Shaping an antibody Fv against a helical site on DnaJ

An exposed isoleucine, set among acidic side chains and close to an arginine, marks the site considered here on the bacterial molecular chaperone DnaJ. The sequence used may represent only one domain of the protein.

Target sequence: MANPVPRSQTFATLVASQPHNELFRFSLAQALLAEQRPADAVEHLILCAQKKADWMMPRILLSKALLGLSRPADARPWLEEALQLAIDQSHEDPERELRAILAELA

Starting antibody Fv: VH: EVQLVQSGAEVKKPGESLKISCKGSGYTSTLDTDHWVRQAPGQRLEWMGSIRVKNGAPAYNQKFKDRFVFSLDTSVSTAYLQISSLKAEDTAVYYCARSKFLEFNYWGQGTTVTVSS VL: DIQMTQSPSSVSASVGDRVTITCSASQGIGRRLNWYQQKPGKAPKLLIYHASSLQSGVPSRFSGSGSGTDFTLTISSLQPEDFATYYCQYAGKNLYTFGGGTKLEIK

Modelled complex:
Amino acid sequence: MANPVPRSQTFATLVASQPHNELFRFSLAQALLAEQRPADAVEHLILCAQKKADWMMPRILLSKALLGLSRPADARPWLEEALQLAIDQSHEDPERELRAILAELA
Amino acid sequence: EVQLVQSGAEVKKPGESLKISCKGSGYTSTLDTDHWVRQAPGQRLEWMGSIRVKNGAPAYNQKFKDRFVFSLDTSVSTAYLQISSLKAEDTAVYYCARSKFLEFNYWGQGTTVTVSS
Amino acid sequence: DIQMTQSPSSVSASVGDRVTITCSASQGIGRRLNWYQQKPGKAPKLLIYHASSLQSGVPSRFSGSGSGTDFTLTISSLQPEDFATYYCQYAGKNLYTFGGGTKLEIK
């Protein structure tokens, strides 16, 4: 039968057991976003970004979550960090997308 | 807005040293980067290197890794270019520029350096 | 290292003309190309970034195109204030390389 437990609950259990595992925390944040709970994902995405200074994806997801929550001033620093990481790591498609988002916020 | 104001023109003899300053109105984030660009008379623009606010670590064009030292003083929003053992071929206009990403959005007015015996 | 080749080295044109300046990279650089205008005795001014994005405050008669190795700056209707030297620039990974410049003279 269908699984009644949301994926976010599964990853919340993993995070509780290993609170310093950034991959479990990132998976929790992704599940929360997929369940249309961006406000709940913000804290976890911040922790991922703080854990690894060179990790682009949590910054992208965090900035988009904050924009969807109508918090563009809070999103801008994360957008800018994500863009710098996309440039430094030669991720052309993310760079192009992030530049378009930042241009629209201006 | 960002305005970059450079120190005044210098006339020097070979073997001397100089230090050019580039003062801005303030850094907007740790992602800001200051660049130094040289233009000898009648020549193209030449990127010398950069220094990022985040870590104060300079990156030099290989051509300019000797005799040229970049530094920052974030407390006064000022970048410095120090040139030692000046040569006649160092005669040029020296620009500072500031970027947040790859594009040089803001430029200083330039500092003319003349090195002659 | 990446070399940037601009052509023509100079061009003479009349007010109202369409002017095209090209820039070629020695290897693929994606869209990491900027265009600057420099008037005599002045610092350069950013016109176009990321190949085709117009910098704020720059007139819409300026446009950029291209990706990979071949890039173009176009001035759709030349104005008297457009007399200047134009530089392309590769910008990426702590390496910035300017082209040789194109001097635009107004007839």
């Amino acid at each position: 039968m269908a699984n009644p437990v949301p994926r976010s609950q599964t990853f919340a259990t993993l995070v509780a057991s290993q609170p310093h595992n950034e991959l479990f925390r990132f998976s929790l944040a992704q599940a929360l976003l997929a369940e249309q709970r961006p406000a709940d994902a913000v804290e976890h995405l911040i922790l991922c970004a703080q854990k690894k200074a060179d990790w682009m994806m949590p910054r992208i997801l965090l900035s988009k979550a904050l924009l969807g929550l109508s918090r563009p001033a809070d999103a801008r620093p994360w957008l800018e960090e994500a863009l710098q990481l996309a440039i430094d790591q030669s991720h052309e498609d993310p760079e192009r997308e992030l530049r378009a988002i930042l241009a629209e916020l201006a | 807005e960002v305005q970059l104001v450079q120190s005044g023109a210098e006339v020097k003899k070979p073997g001397e040293s100089l230090k050019i300053s580039c003062k801005g109105s303030g850094y907007t984030s740790t992602l800001d980067t200051d660049h130094w660009v040289r233009q000898a008379p009648g020549q193209r623009l030449e990127w010398m290197g950069s220094i990022r606010v985040k870590n104060g670590a300079p990156a030099y064009n290989q051509k300019f890794k000797d005799r040229f030292v970049f530094s920052l003083d974030t407390s006064v929003s000022t970048a410095y270019l120090q040139i030692s053992s000046l040569k006649a071929e160092d005669t040029a206009v020296y620009y500072c520029a500031r970027s947040k990403f790859l594009e040089f959005n803001y430029w200083g007015q330039g500092t003319t350096v003349t090195v002659s015996s | 290292d990446i070399q940037m080749t601009q052509s023509p080295s100079s061009v003479s044109a009349s007010v109202g003309d369409r002017v095209t300046i090209t820039c070629s990279a020695s290897q693929g650089i994606g869209r990491r190309l900027n265009w600057y205008q420099q008037k005599p005795g002045k610092a350069p001014k950013l016109l176009i970034y990321h190949a085709s994005s117009l910098q704020s405050g720059v007139p819409s008669r300026f446009s950029g195109s291209g990706s990979g190795t071949d890039f173009t700056l176009t001035i759709s209707s030349l104005q008297p204030e457009d007399f200047a030297t134009y530089y392309c620039q590769y910008a990426g990974k702590n390496l910035y390389t300017f082209g040789g410049g194109t001097k635009l003279e107004i007839k």

All structures and changes in binding came from a computational model that assessed predicted interfaces, and none was measured. The prefixes H: and L: denote the heavy and light chains, unprefixed residues belong to the target, and numbering runs sequentially along each chain. Each step mutated the best design so far, the incumbent, and was compared with it.

At the start, H:Phe101 in CDR-H3 lay against Glu80, Leu83, Gln84, Ile87 and Leu102, with H:Leu102 also covering Ile87. Around them, H:Lys100 formed a salt bridge with Glu80, H:Arg52 with Asp88, H:Glu103 with Arg99 and L:Arg32 with Glu95.

The first step, H:D32F/L:R32H, gave a better predicted binder and became the incumbent. In CDR-L1, L:Arg32 had bridged to Glu95 and touched Ile87, hydrogen-bonding to its backbone. The shorter histidine left Ile87 but rested against Glu95 with a hydrogen bond, and a backbone hydrogen bond appeared between H:Phe101 and Arg99. Heavy position 32 had no lasting target contact before or after, so any contribution from it was probably indirect.

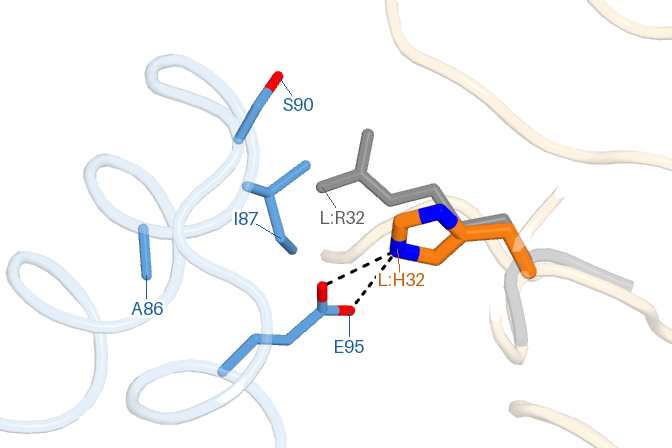
L:R32H beside Ile87 and Glu95, with the old side chain gray, the new one orange and target residues blue. Throughout, dashed lines are the polar contacts of just the one model drawn; the text counts only contacts that most of the models share.

With H:L102I/L:H32R, predicted binding was weaker. Isoleucine still touched Ile87, and the restored arginine recovered its former contacts, but the backbone bond from H:Phe101 to Arg99 disappeared. That bond had now come and gone with L:His32, suggesting that histidine let CDR-H3 sit more favorably, although the isoleucine may also have carried a cost.

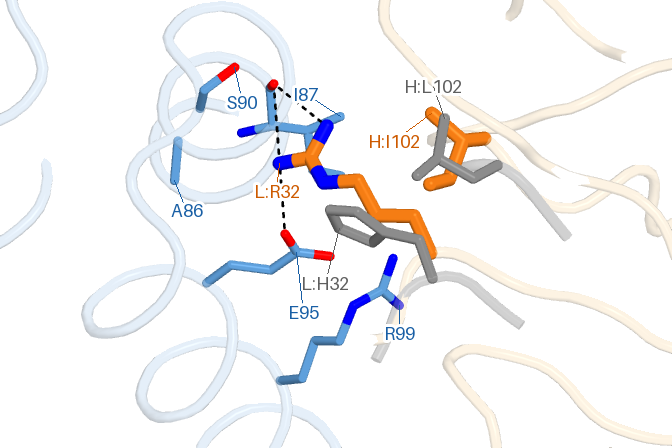
L:H32R and H:L102I with Ile87, Glu95 and Arg99.

H:V53I/H:E103Q was more likely to bind, by the model, and was carried forward. Glutamine replaced the salt bridge from H:Glu103 to Arg99 with a neutral hydrogen bond. Shedding a negative charge while keeping a partner for the arginine plausibly suited this acidic surface. Position 53, in CDR-H2, stayed out of steady contact, and its share could not be separated.

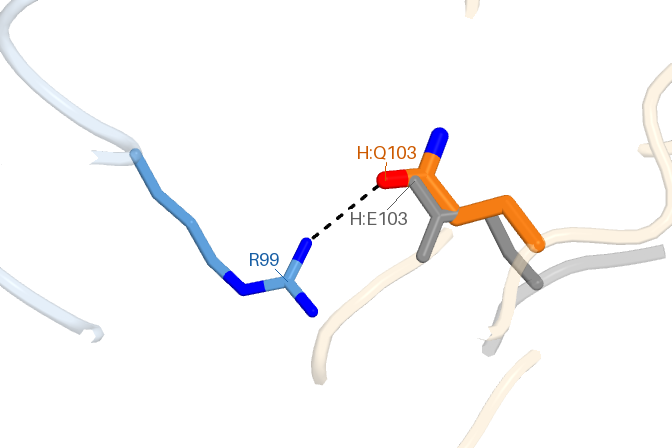
H:E103Q next to Arg99.

H:F101H/H:N105L left predicted binding about the same, and the incumbent stood. Histidine retained the phenylalanine's contacts with Glu80, Leu83, Ile87 and Arg99, while reaching Gln84 and hydrogen-bonding to the Glu80 backbone. Another flat ring thus seemed acceptable here. Neither residue at heavy position 105 engaged the target.

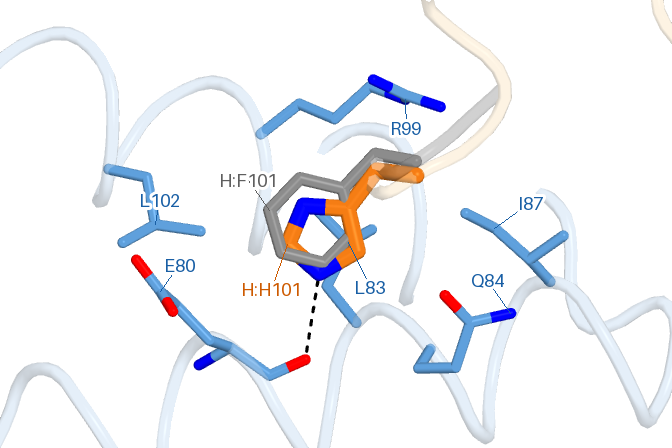
H:F101H among Glu80, Leu83, Gln84, Ile87 and Arg99.

H:F101Y/H:L102F/H:Q103S/L:Y49G was a far poorer predicted binder. The model could not place it reliably, so its contacts were unknown. The mutations enlarged both residues covering Ile87, shortened the partner of Arg99 and removed a framework tyrosine that had grazed Arg99, and any of these could have been responsible.

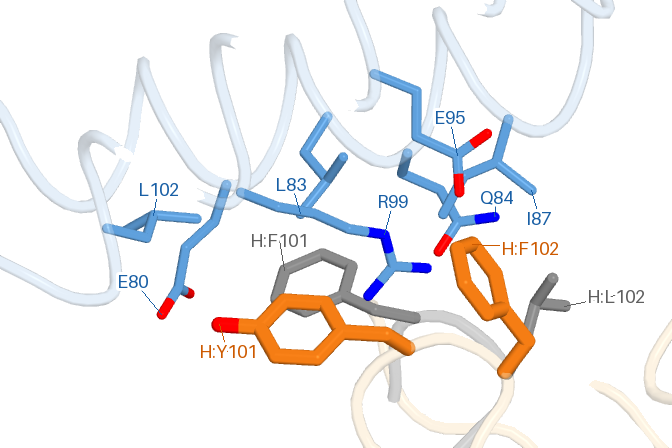
H:F101Y and H:L102F overlaid on the incumbent's pose near Leu83, Ile87 and Arg99.

Predicted binding was weaker for H:R52Y/H:F101V/H:L102Y/L:Y49F. Valine kept Glu80 and Leu83 but lost Ile87 and the backbone bond to Arg99, and H:Gln103 also released Arg99. H:Tyr102 spread across Gln84, Ile87 and Asp88, hydrogen-bonding to the last, and L:His50 gained a bond to Arg99, while positions H:52 and L:49 lost their marginal contacts. The additions apparently did not make up for the missing central ring and the other losses.

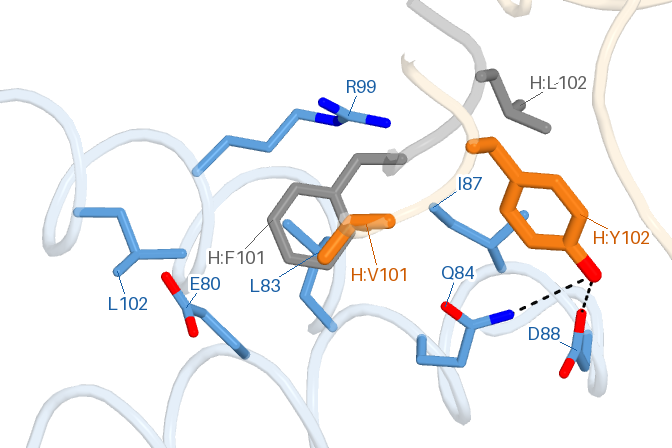
H:F101V and H:L102Y with Glu80, Leu83, Gln84, Ile87 and Asp88.

H:L31P/H:F101V made the design much less likely to bind, by the model. The pose shifted, with proline in CDR-H1 meeting Pro77 and Glu81 where leucine had met Glu80 and Gln84. Valine again failed to reach Ile87, and the bonds from heavy positions 101 and 103 to Arg99 were lost. Shortening two neighboring supports may have allowed the Fv to slide.

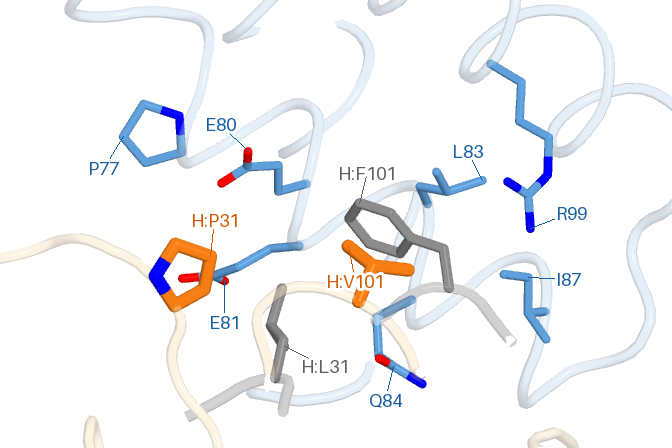
H:F101V and H:L31P with Pro77, Glu80, Glu81, Leu83 and Ile87.

For H:L31H/L:K93H, predicted binding was far weaker, and no dependable pose emerged. L:Lys93 in CDR-L3 had lain along Asp88 and hydrogen-bonded to its backbone. A shorter, mostly neutral histidine might reproduce this poorly, but the loss of H:Leu31 was an equally possible cause.

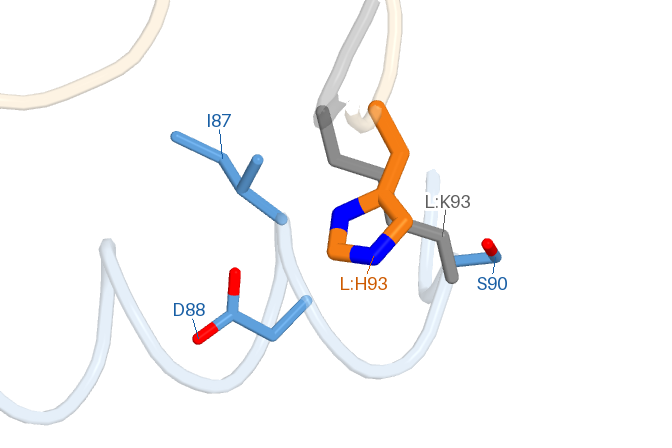
L:K93H overlaid on the incumbent's pose beside Ile87, Asp88 and Ser90.

H:R52K/L:H50D was neither a better nor a poorer predicted binder to any clear degree, and was not retained. Aspartate in CDR-L2 preserved the histidine's contact with Arg99 and added a salt bridge, but it also sat near the like-charged Glu95, so attraction and repulsion may have cancelled. H:Lys52 lost the arginine's faint contact with Asp88.

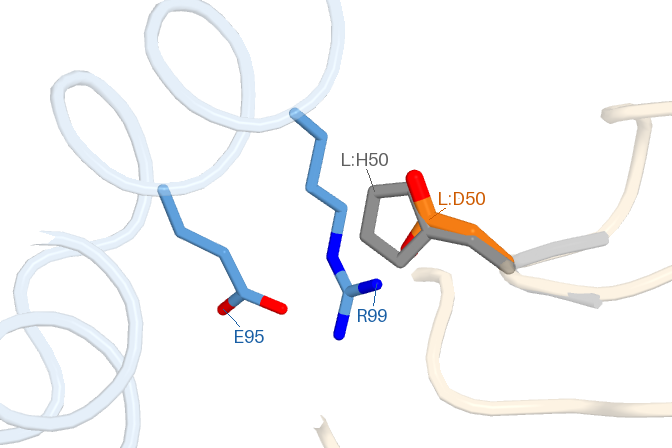
L:H50D with Glu95 and Arg99.

H:F104M/H:N105L/L:R31K/L:L95S strengthened predicted binding and became the incumbent. None of the new side chains made steady contact with the target. L:Arg31 had been close to Arg96, and lysine, though still positive, no longer made that approach. Relief of repulsion was therefore one possible reason, but the contacts said nothing about the other mutations.

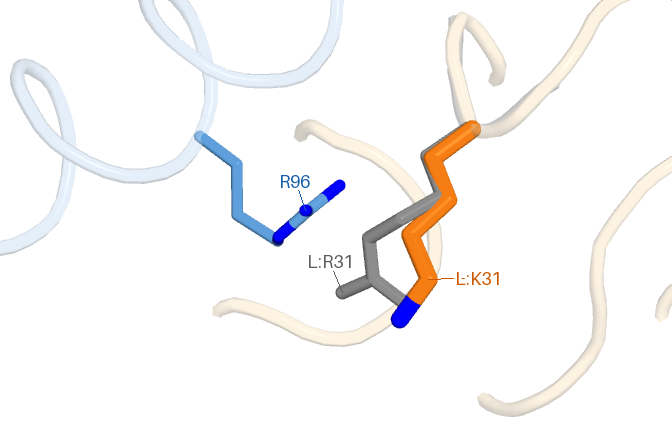
L:R31K near Arg96.

H:F101L/L:Y49Q yielded a poorer predicted binder. Leucine touched Glu80, Leu83 and Gln84 but, like valine, lost Ile87 and the backbone bond to Arg99. H:Gln103 also let go of Arg99, L:His32 no longer rested on Glu95, and L:Gln49 lacked the tyrosine's slight contact with Arg99. Hydrophobicity alone seemed insufficient at heavy position 101, although the framework mutation may have contributed.

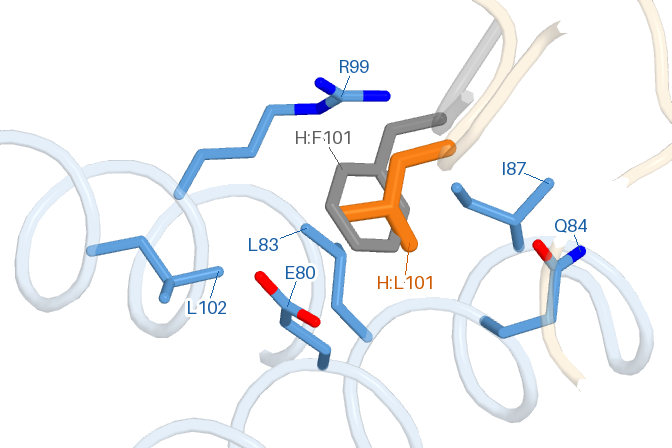
H:F101L among Glu80, Leu83, Gln84, Ile87 and Arg99.

The model rated H:L31R/H:R52K/H:Q103W/L:H32Y much less likely to bind. It offered no trustworthy pose. Larger rings replaced the hydrogen-bonding partners of Arg99 and Glu95, which may have crowded the interface, and the residues meeting Gln84 and Asp88 changed at the same time.

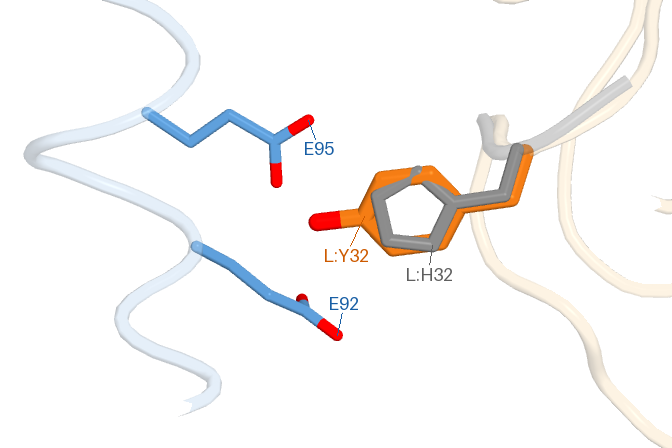
L:H32Y overlaid on the incumbent's pose near Glu92 and Glu95.

H:K100R/H:F101Y/L:Y49Q/L:H50T also had far weaker predicted binding. Its placement was too uncertain to yield contacts. Arginine conserved the charge that had paired with Glu80, but the central ring gained a hydroxyl and both light-chain rings beside Arg99 were removed, leaving no single cause identifiable.

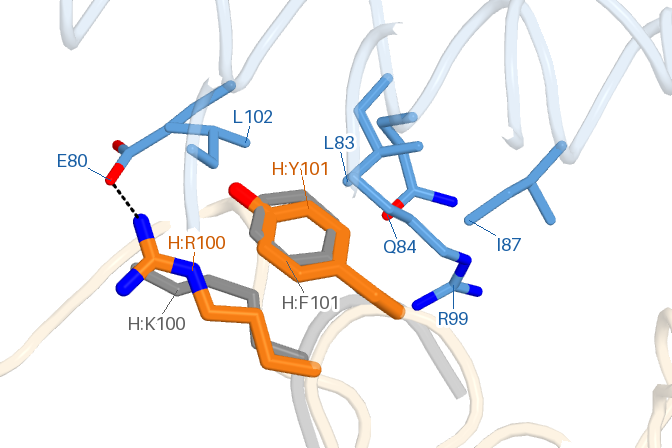
H:F101Y and H:K100R with Glu80, Leu83, Ile87 and Arg99.

H:R52Y/H:F101Y proved a far poorer predicted binder. H:Tyr101 kept the backbone bond to Arg99, hydrogen-bonded to Glu80 and touched Leu83 and Leu102, but it left Ile87. H:Tyr52 forfeited the salt bridge to Asp88, and L:Lys93 lost its bond to that residue's backbone. Although L:His50 gained a bond to Glu95, the new polar contacts seemingly could not offset the loosened hold on Ile87 and Asp88.

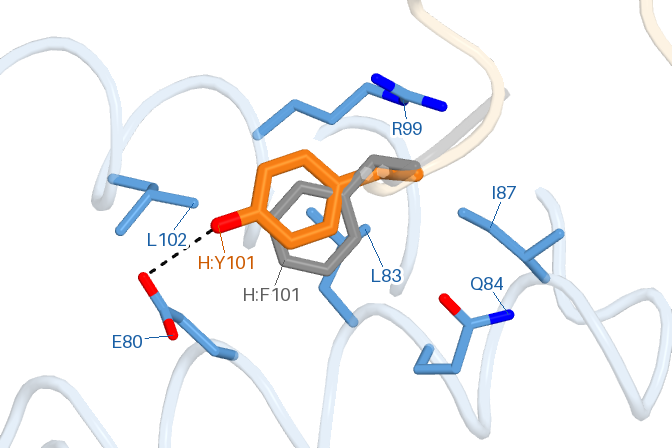
H:F101Y among Glu80, Leu83, Ile87, Arg99 and Leu102.

After H:L31F/H:R52S, the design was less likely to bind, by the model. Phenylalanine added Glu81 to the leucine's contacts with Glu80 and Gln84, whereas serine could not replace the salt bridge to Asp88. That loss may have outweighed the broader contact, though the earlier tolerance of H:R52K, when the arginine only grazed Asp88, left room for doubt.

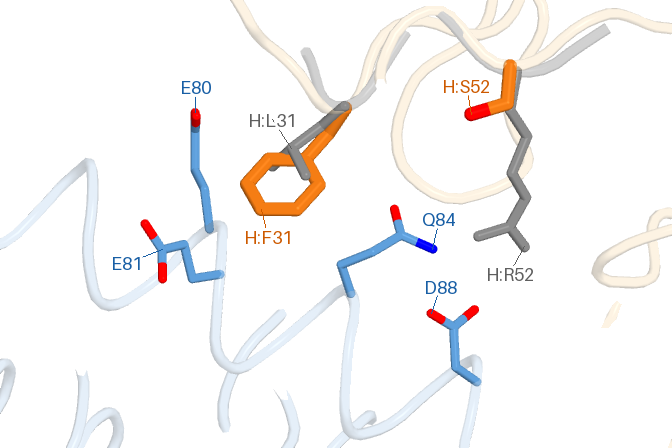
H:L31F and H:R52S with Glu80, Glu81, Gln84 and Asp88.

H:L31E/H:Q103F weakened predicted binding greatly. No reliable complex was obtained. In the incumbent's pose, glutamate would have faced Glu80 and Glu81, and the phenylalanine side chain could not have accepted the glutamine's hydrogen bond from Arg99. Both were plausible liabilities.

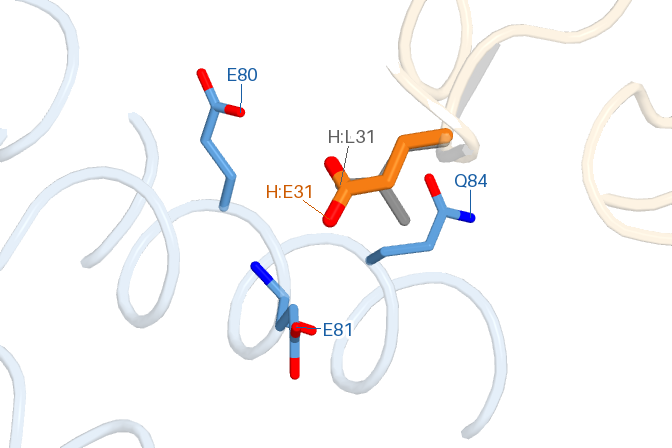
H:L31E overlaid on the incumbent's pose beside Glu80, Glu81 and Gln84.

H:L31R/H:F101W/L:Y49V/L:K93L was much less likely to bind, by the model. It too lacked a credible pose. Tryptophan may have been too bulky for the central position, and leucine could not offer the lysine's polar tip to Asp88 and Ser90. Any attraction between H:Arg31 and the nearby glutamates did not rescue the combination.

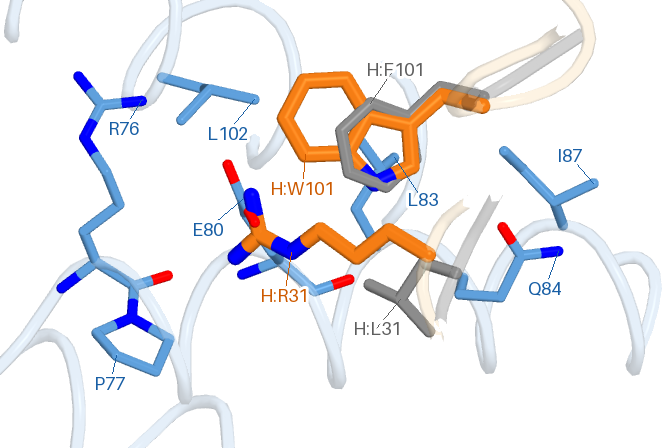
H:F101W and H:L31R overlaid on the incumbent's pose near Arg76, Glu80, Leu83 and Ile87.

The best design overall came from the tenth step. It was a far better predicted binder than the starting Fv, with a confidently modelled interface, and carried H:D32F/H:V53I/H:E103Q/H:F104M/H:N105L and L:R31K/L:R32H/L:L95S.

Final antibody Fv: VH: EVQLVQSGAEVKKPGESLKISCKGSGYTSTLFTDHWVRQAPGQRLEWMGSIRIKNGAPAYNQKFKDRFVFSLDTSVSTAYLQISSLKAEDTAVYYCARSKFLQMLYWGQGTTVTVSS VL: DIQMTQSPSSVSASVGDRVTITCSASQGIGKHLNWYQQKPGKAPKLLIYHASSLQSGVPSRFSGSGSGTDFTLTISSLQPEDFATYYCQYAGKNSYTFGGGTKLEIK

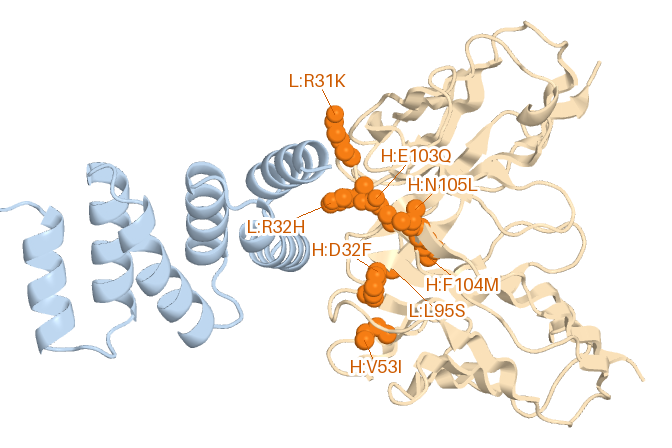
The final complex, with the target pale blue, the binder pale orange and side chains that differ from the start shown as orange spheres.

Taken together, the predictions favored a compact ring at H:101 spanning Glu80, Leu83 and Ile87, with a backbone hydrogen bond to Arg99. Phenylalanine served, histidine appeared tolerated, and leucines at H:31 and H:102 flanked the ring. Around this core, the preferred design placed positive side chains at H:100 for Glu80, H:52 for Asp88 and L:93 for Asp88 and Ser90. It used modest, largely neutral polar residues on the other side, with glutamine at H:103 and histidine at L:50 meeting Arg99, and histidine at L:32 meeting Glu95.

The predictions disfavored designs with aliphatic residues or larger rings at H:101, bulky aromatics at H:103, or replacements for H:Leu31, and they hinted that arginine near Arg96 was best avoided. Because every mutation was made alongside others, these preferences remained inferences about combinations. Across them, keeping the hold on Ile87, Asp88 and Arg99 appeared to matter more than adding contacts.